User: How does this 75-residue minibinder sit on its target, a peptidyl-prolyl cis-trans isomerase from Chitinophagaceae?

Target: MSLQKINMFKRILVALLATTLLASCFKKDVCEAVTAKPSDDEIVALKAYVESVNPNAVFDPRGFYYEIVKAGSPNHPGICSDIYANFEGRPSDSEEYFVKTNNNSSAMYHDLSKYIYGWRYALPMIGMGGEMKLYLPPTLGKGNNTTLEPSYVPADKILVYSIKLIRYN

Starting binder: VIKELDKLFDKYNVKYILFRSKKGSPIDILIIFYKEDEDGDIYYSAKMRIKAKDKKESEKKLKEALPEIEKILKQ

Co-folded model of the target and the binder:
Amino acid sequence: MSLQKINMFKRILVALLATTLLASCFKKDVCEAVTAKPSDDEIVALKAYVESVNPNAVFDPRGFYYEIVKAGSPNHPGICSDIYANFEGRPSDSEEYFVKTNNNSSAMYHDLSKYIYGWRYALPMIGMGGEMKLYLPPTLGKGNNTTLEPSYVPADKILVYSIKLIRYN
Amino acid sequence: VIKELDKLFDKYNVKYILFRSKKGSPIDILIIFYKEDEDGDIYYSAKMRIKAKDKKESEKKLKEALPEIEKILKQ
Repeated sequence: MSLQKINMFKRILVALLATTLLASCFKKDVCEAVTAKPSDDEIVALKAYVESVNPNAVFDPRGFYYEIVKAGSPNHPGICSDIYANFEGRPSDSEEYFVKTNNNSSAMYHDLSKYIYGWRYALPMIGMGGEMKLYLPPTLGKGNNTTLEPSYVPADKILVYSIKLIRYN
Repeated sequence: VIKELDKLFDKYNVKYILFRSKKGSPIDILIIFYKEDEDGDIYYSAKMRIKAKDKKESEKKLKEALPEIEKILKQ
């Protein structure tokens, strides 16, 4: 009876210690800034594409184009907020999406730090209920080591997103 | 087939993200399922992967997968 309780207590204690150690290596709770900079060549190509497809798009000096379709609420998410969004993404040279969420319901993956750099720049520009069109050069289609499913993001392509921000925390 | 998928997930109020390979053959589709609790926190994640030789086969396989997806959604 006492041996079984001691073994269970030791297993709990070891799990707590392992969790603590992994938390220090595993938990990136510091919200790191995005410093990605597209090249001039990428921006030139992006400008040419965007001007051909959306005259309402606006250039951001961080190296992307956007159109705010609906501004949403006056309060906006931060670059590491938990977000809940409906979206679809495609490369500029295809009508086929490489990523989408279901219609009419949010698909929050996780905090925005797990999204590509272009999203981390752009999502804070709209509030809850906001909608935007987003045009990213290849550099802003990249992310860090925690980015969700980066192998599905088309490499070396201009990316076109339609995004509806449902809510954020 | 995507409209059918959306209807199915909406029926059970379950969220998904679908990834599809960038181009060409073979096609690789990954669907990640999420559920929300009453506070709106995501607490369930499941993955389903479909591999196909081309787009036509990928859509056929996805349509054929709908009953199995519904079994997962009922849980």

Expert: All structures and binding effects here come from computational prediction, not laboratory measurement. The binder's first strand pairs with the target's backbone at Phe98 and Lys100. Along it, binder Phe19 rests against target Val99, Leu148, Glu149 and Tyr152, while binder Arg20 forms a salt bridge with target Glu96. Binder Asp6 and Lys47 pair with target Lys100 and Glu149, respectively. This design is our initial reference.

User: Is the K15R+R20A variant worse at binding than the reference?

Expert: Yes, it is predicted to be far worse. In the loop before the first strand, binder Arg15 keeps lysine's contact with target Ser106 but loses Ala107. Binder Ala20 retains the backbone bond to target Phe98 but gives up the Glu96 salt bridge and the Tyr97 contacts. Those losses seem the likelier cause, though neither substitution is isolated.

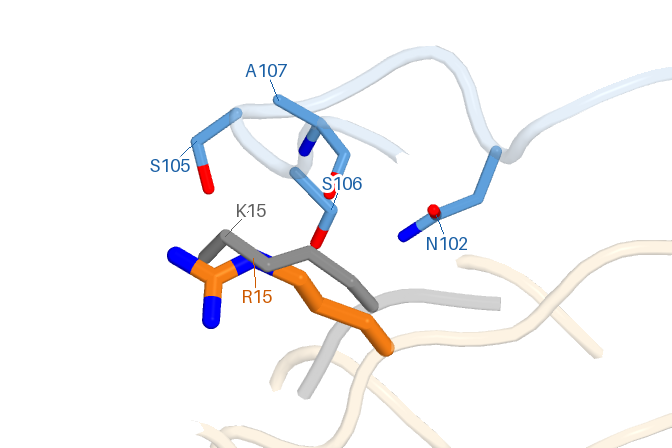
K15R is shown with the old side chain gray, the new one orange, and target Asn102, Ser106 and Ala107 blue. Here and below, any dashes link polar atoms that lie close in one sampled model; the discussion ignores those that don't recur across predictions.

User: Characterise the effect of Y16W+R20W on binding.

Expert: Very unfavourable: predicted binding suffers greatly. In the reference, binder loop residue Tyr16 hydrogen-bonds to target Lys100, and binder Arg20 pairs with target Glu96. Tryptophan has neither the hydroxyl nor the charge, which may matter, but the variant cannot be placed reliably.

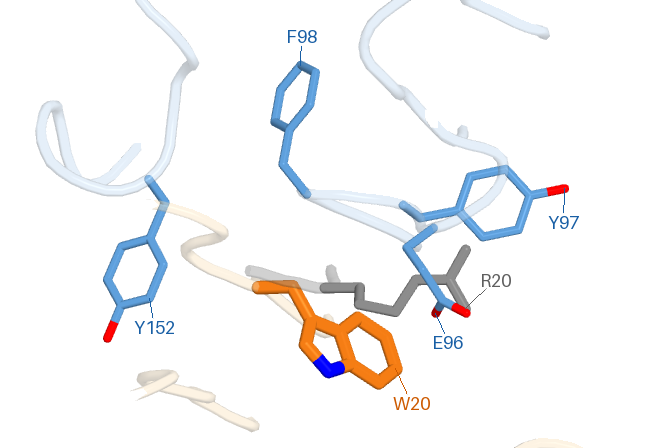
R20W is shown with target Glu96, Tyr97, Phe98 and Tyr152.

User: Is I17L+F19V likely to hurt the interaction?

Expert: Yes, it is expected to hurt badly. On the reference's first strand, Ile17 only grazes the target, while Phe19 lies against the patch around target Val99 and Tyr152. Valine may be too small to cover that patch, but there is no dependable pose to check.

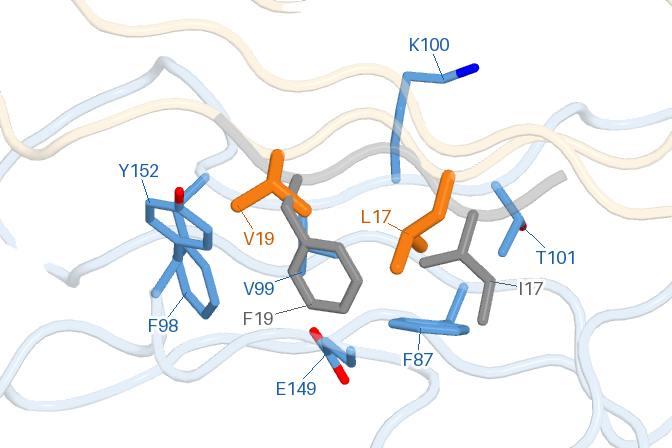
I17L+F19V is shown with target Phe87, Val99, Thr101 and Tyr152.

User: Is the interaction likely to be reinforced by V14A+K15P?

Expert: Yes, it is predicted to be reinforced, and this variant becomes the reference. Binder Ala14 keeps valine's backbone hydrogen bond to target Asn102. Binder Pro15 touches target Ser106 and Ala107, as lysine does, and adds Met108. Proline may stiffen the loop while offering methionine a nonpolar surface, though either substitution could contribute.

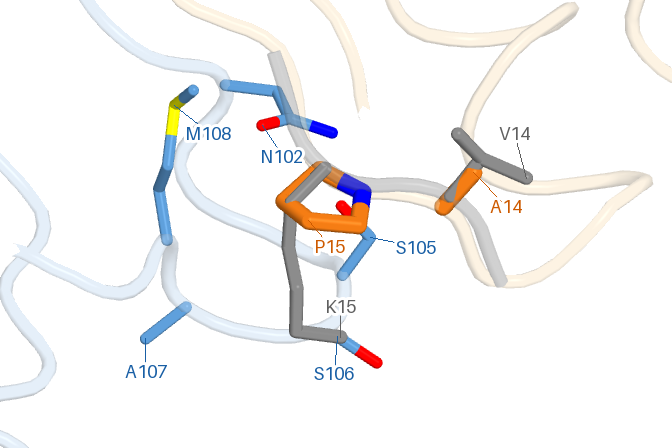
V14A+K15P is shown with target Asn102, Ser106, Ala107 and Met108.

User: Does F19R+L30K bind worse than this reference?

Expert: Yes, far worse in the prediction. Of phenylalanine's partners, binder Arg19 keeps only target Tyr152. On the second strand, binder Leu30 lies against target Glu149 and Tyr152, whereas Lys30 finds no lasting contact. Packing by binder residues 15 to 17 also thins. This largely nonpolar patch seems ill suited to the added charges, despite its glutamate.

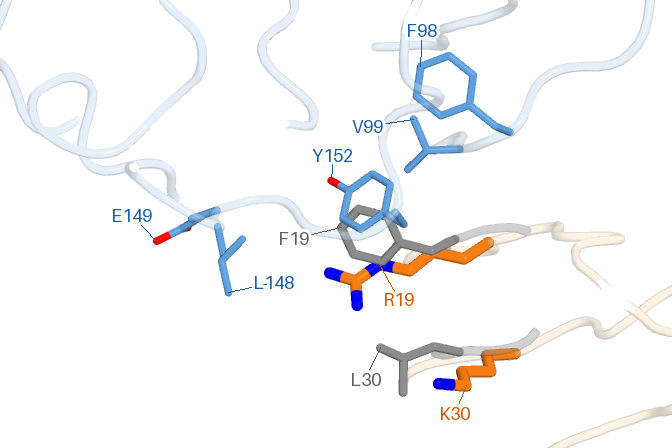
F19R+L30K is shown with target Val99, Leu148, Glu149 and Tyr152.

User: Characterise the effect of Y34Q+I42P.

Expert: Favourable: predicted binding improves, and both substitutions join the reference. On the second strand, binder Tyr34 touches only target Met108; Gln34 keeps that, adds Tyr109, and hydrogen-bonds to the target backbone at Ala107 and Tyr109. On the third strand, binder Pro42 meets target Tyr84 and Tyr109, where isoleucine has no stable contact. Binder Ile32 and Tyr44 gain contacts too. An amide suits exposed backbone and proline suits aromatic rings, so both may help.

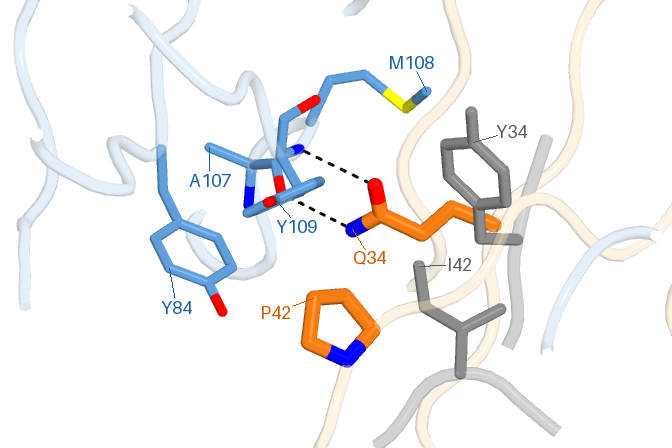
Y34Q+I42P is shown with target Tyr84, Ala107, Met108 and Tyr109, the old binder laid onto the new pose.

User: Would P15D+L18S hurt the interaction?

Expert: Yes, it is predicted to hurt. Binder Asp15 gains hydrogen bonds to target Ser106 and Ala107 but loses proline's contact with Met108. On the first strand, binder Ser18 keeps the backbone bond to target Lys100 but lacks leucine's packing against Tyr97. The new polar bonds apparently fail to offset the losses.

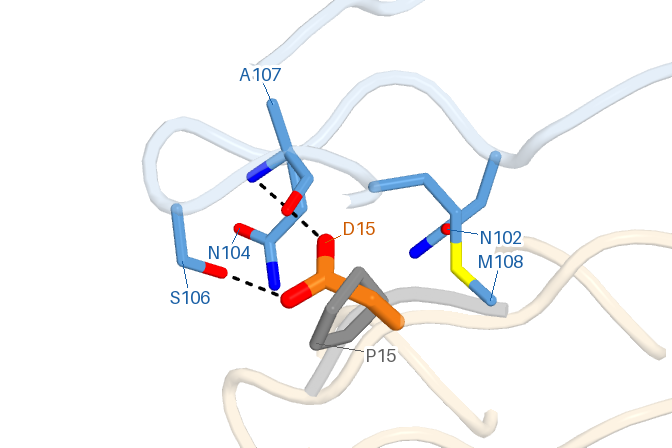
P15D is shown with target Ser106, Ala107 and Met108.

User: Is I29L+R49Y likely to reinforce the interaction?

Expert: No, it is expected to undermine it. Binder positions 29 and 49, on the second and third strands, only brush the target around Tyr152, before and after. Their own contacts explain little, but binder Asp28 loses its hydrogen bond to that tyrosine, suggesting an indirect effect.

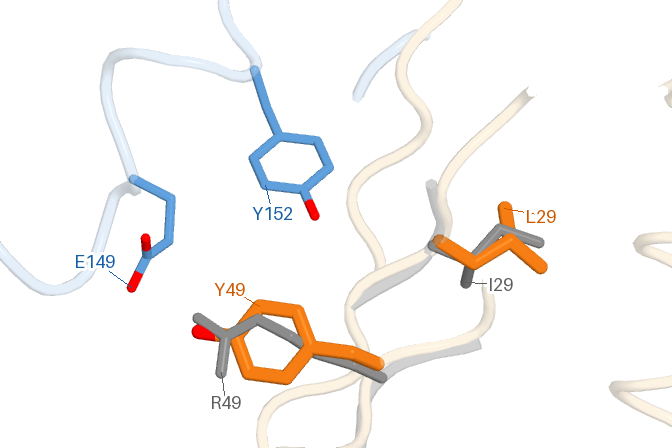
I29L+R49Y is shown with target Glu149 and Tyr152.

User: Is D6V+F19I worse at binding than the reference?

Expert: Yes, it is computed to be much worse. Valine cannot form the salt bridge from Asp6, on the binder's first helix, to target Lys100. Isoleucine lacks the broad ring that binder Phe19 sets against target Val99 and Tyr152. Either could matter, but no trustworthy pose emerges.

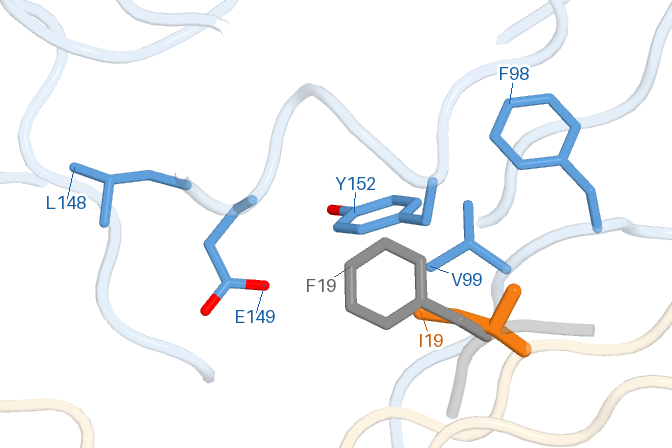
F19I is shown with target Val99, Leu148, Glu149 and Tyr152.

User: What is the effect of D6T+Y16W on binding?

Expert: Strongly unfavourable: modelled binding falls sharply. Binder Thr6 loses the salt bridge to target Lys100. Binder Trp16 lies against target Lys100, Thr101 and Asn102, but without tyrosine's hydrogen bond to the lysine. Removing both polar partners of that charged side chain plausibly explains the drop.

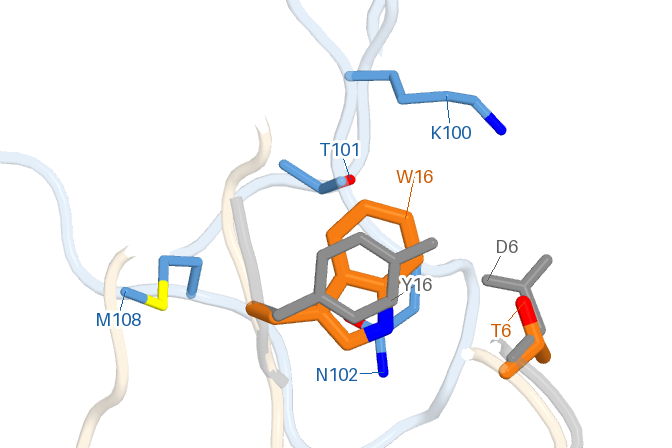
D6T+Y16W is shown with target Lys100, Thr101 and Asn102.

User: Is P15Y+F19Y likely to harm the interaction?

Expert: Yes, severe harm is predicted. Binder Tyr15 keeps proline's partners and adds a hydrogen bond to target Ser106, but binder Tyr19 loses target Leu148. Binder Gln34, Pro42 and Tyr44 also shed contacts. A hydroxyl in the nonpolar patch, or a less rigid loop, may shift how the sheet sits.

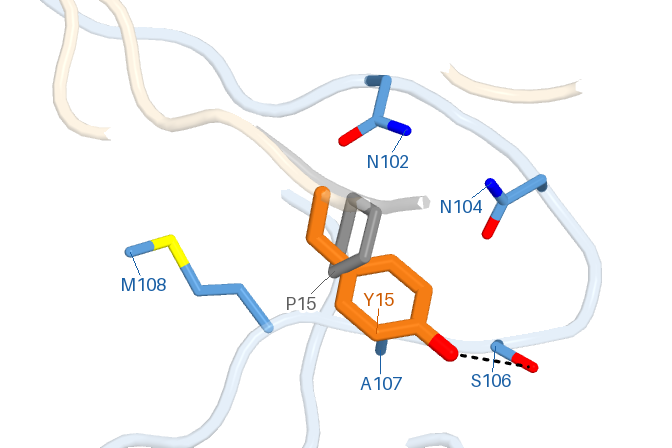
P15Y is shown with target Ser106, Ala107 and Met108.

User: Would Y43F+Q75V strengthen the interaction?

Expert: No, it is predicted to weaken it greatly. Neither binder position, 43 on the third strand or 75 at the chain's end, holds a steady target contact before or after. Binder Gln34 loses its bonds to the target backbone at Ala107 and Tyr109, which may contribute, but the contacts do not reveal why.

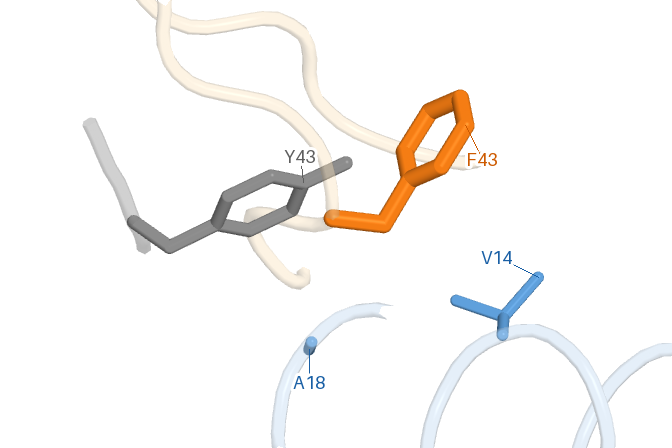
Y43F is shown with target Val14 and Ala18, the old binder laid onto the new pose.

User: Is A14K+E68I worse at binding than the reference?

Expert: No, it is predicted to be about equivalent, and the reference stays. Binder Lys14 bonds to target Asn102 through its backbone, as alanine does, which probably explains the tolerance. Position 68, on the binder's second helix, has no persistent target contact with either side chain.

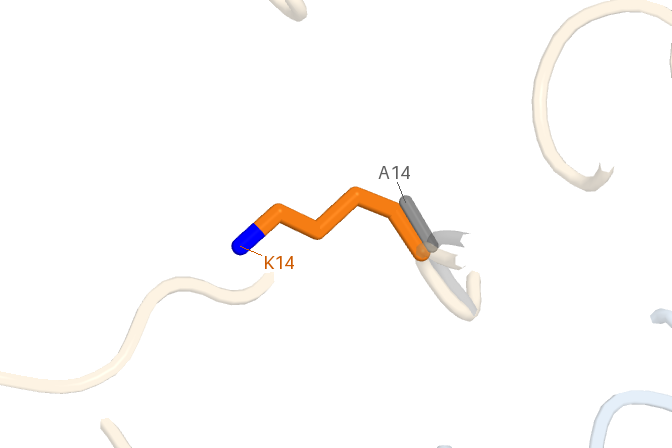
A14K is shown with no target residue near enough to draw.

User: Characterise the effect of I17P+D41W.

Expert: Very unfavourable: expected binding drops steeply. In the current reference, binder Ile17 nestles against target Phe87, Val99, Thr101 and Met108, while Asp41 on the binder's third strand has no steady target partner. Proline could disrupt both that packing and the first strand's shape, though the variant's placement is too uncertain to tell.

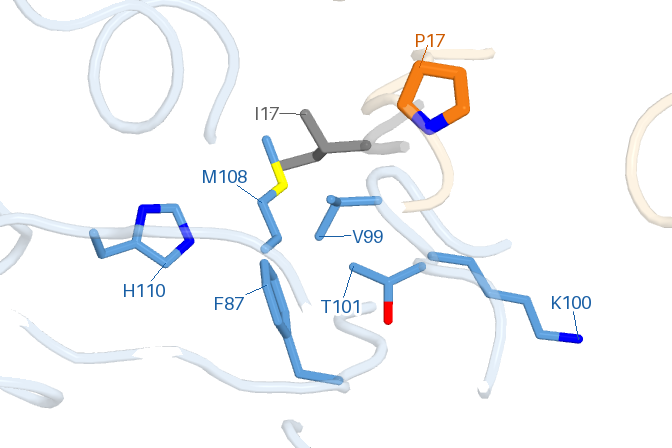
I17P is shown with target Phe87, Val99, Thr101 and Met108.

User: Is S45L+K47E likely to hurt the interaction?

Expert: Yes, the prediction is that it hurts. On the binder's third strand, position 45 makes no stable target contact either way. Binder Glu47 loses lysine's salt bridge to target Glu149 and may repel it. Binder Gln34 and Tyr44 lose contacts too, so the charge reversal may be only part of the cause.

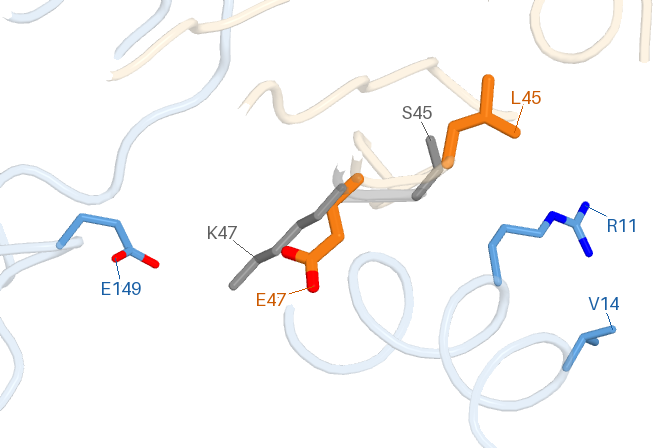
S45L+K47E is shown with target Arg11, Val14 and Glu149.

User: Is the interaction likely to be reinforced by L18E+K47H?

Expert: No, it is predicted to be badly undermined. Glutamate puts a charge where binder Leu18 leans on target Tyr97, and the mostly neutral histidine is a poor replacement for binder Lys47 opposite target Glu149. These are inferences from chemistry, since the variant has no reliable pose.

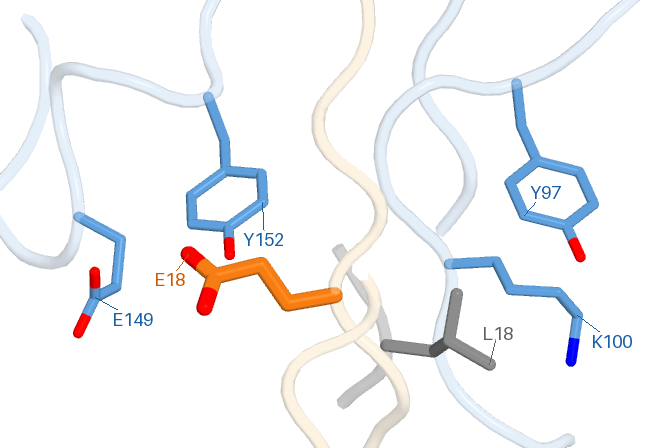
L18E is shown with target Tyr97 and Lys100, the variant laid onto the earlier design's pose.

User: Does R20K+Y44L bind worse than the reference?

Expert: No, predicted binding is about the same, so the reference is kept. Binder Lys20 preserves the salt bridge to target Glu96, the Tyr97 packing and the Phe98 backbone bond, losing only the hydrogen bond to Tyr97. Binder Leu44 merely skims target Met108, whereas tyrosine engages Met108, Tyr109 and Leu148. This suggests that a long, positive side chain suffices at position 20 and that the tyrosine's contacts are dispensable here.

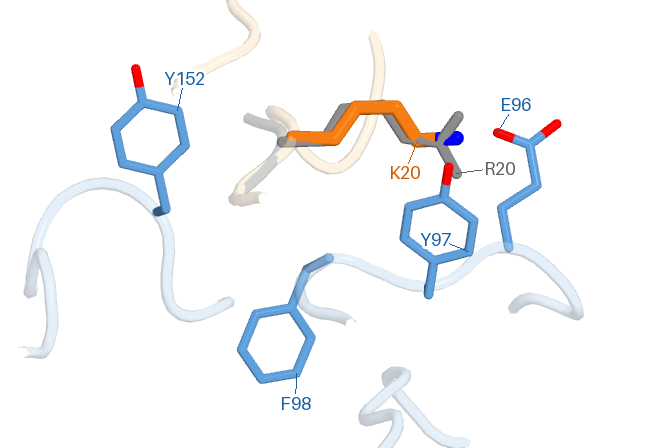
R20K is shown with target Glu96, Tyr97 and Phe98.

User: How does I17V+R20Y affect binding?

Expert: Very unfavourably: computed binding suffers heavily. The shorter binder Val17 keeps target Thr101 and Met108 but loses Phe87 and Val99. Binder Tyr20 rests on target Phe98, without arginine's links to Glu96 and Tyr97. Target Lys100 also loses its bonds to binder Asp6 and Tyr16. Both reduced packing and lost charge pairing may contribute.

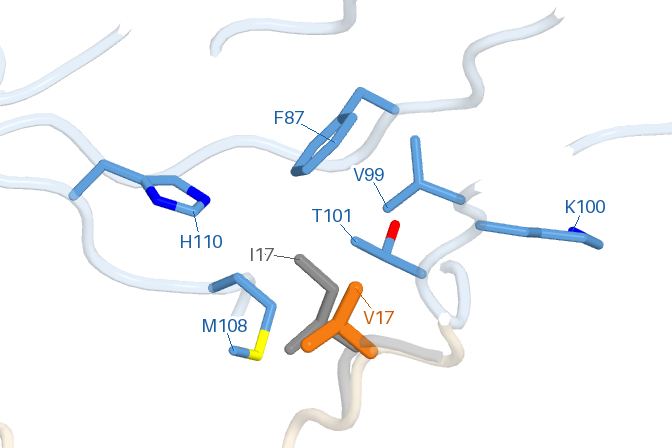
I17V is shown with target Phe87, Val99, Thr101 and Met108.

User: Which design is best overall?

Expert: The one carrying V14A+K15P+Y34Q+I42P, which is predicted to bind far better than the start and has a confidently modelled interface.

Final binder: VIKELDKLFDKYNAPYILFRSKKGSPIDILIIFQKEDEDGDPYYSAKMRIKAKDKKESEKKLKEALPEIEKILKQ

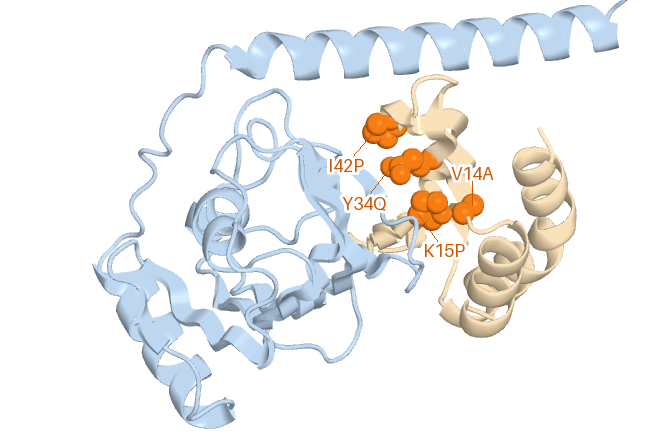
The final complex is shown with the target pale blue, the binder pale orange, and side chains that differ from the start as orange spheres.

User: What does this target want from a binder?

Expert: The predictions favour a strand paired with target Phe98 and Lys100 and supported by nonpolar side chains: binder Ile17 toward target Phe87, binder Leu18 on target Tyr97, and binder Phe19 and Leu30 around target Tyr152. Around this core they favour complementary polar groups: Arg or Lys at binder position 20 for target Glu96, binder Lys47 for target Glu149, and binder Asp6 and Tyr16 for target Lys100. The predicted gains come with closer engagement of target Ala107 to Tyr109, through binder Pro15, Gln34 and Pro42, while binder position 14 seems to contribute mainly its backbone.

The predictions argue against replacing binder Phe19, even with tyrosine, putting proline in the first strand, adding charges at the nonpolar positions, or removing those salt bridges. They also caution that positions with little target contact are not automatically safe to change. Because the substitutions come in pairs, each preference at a single position remains an inference.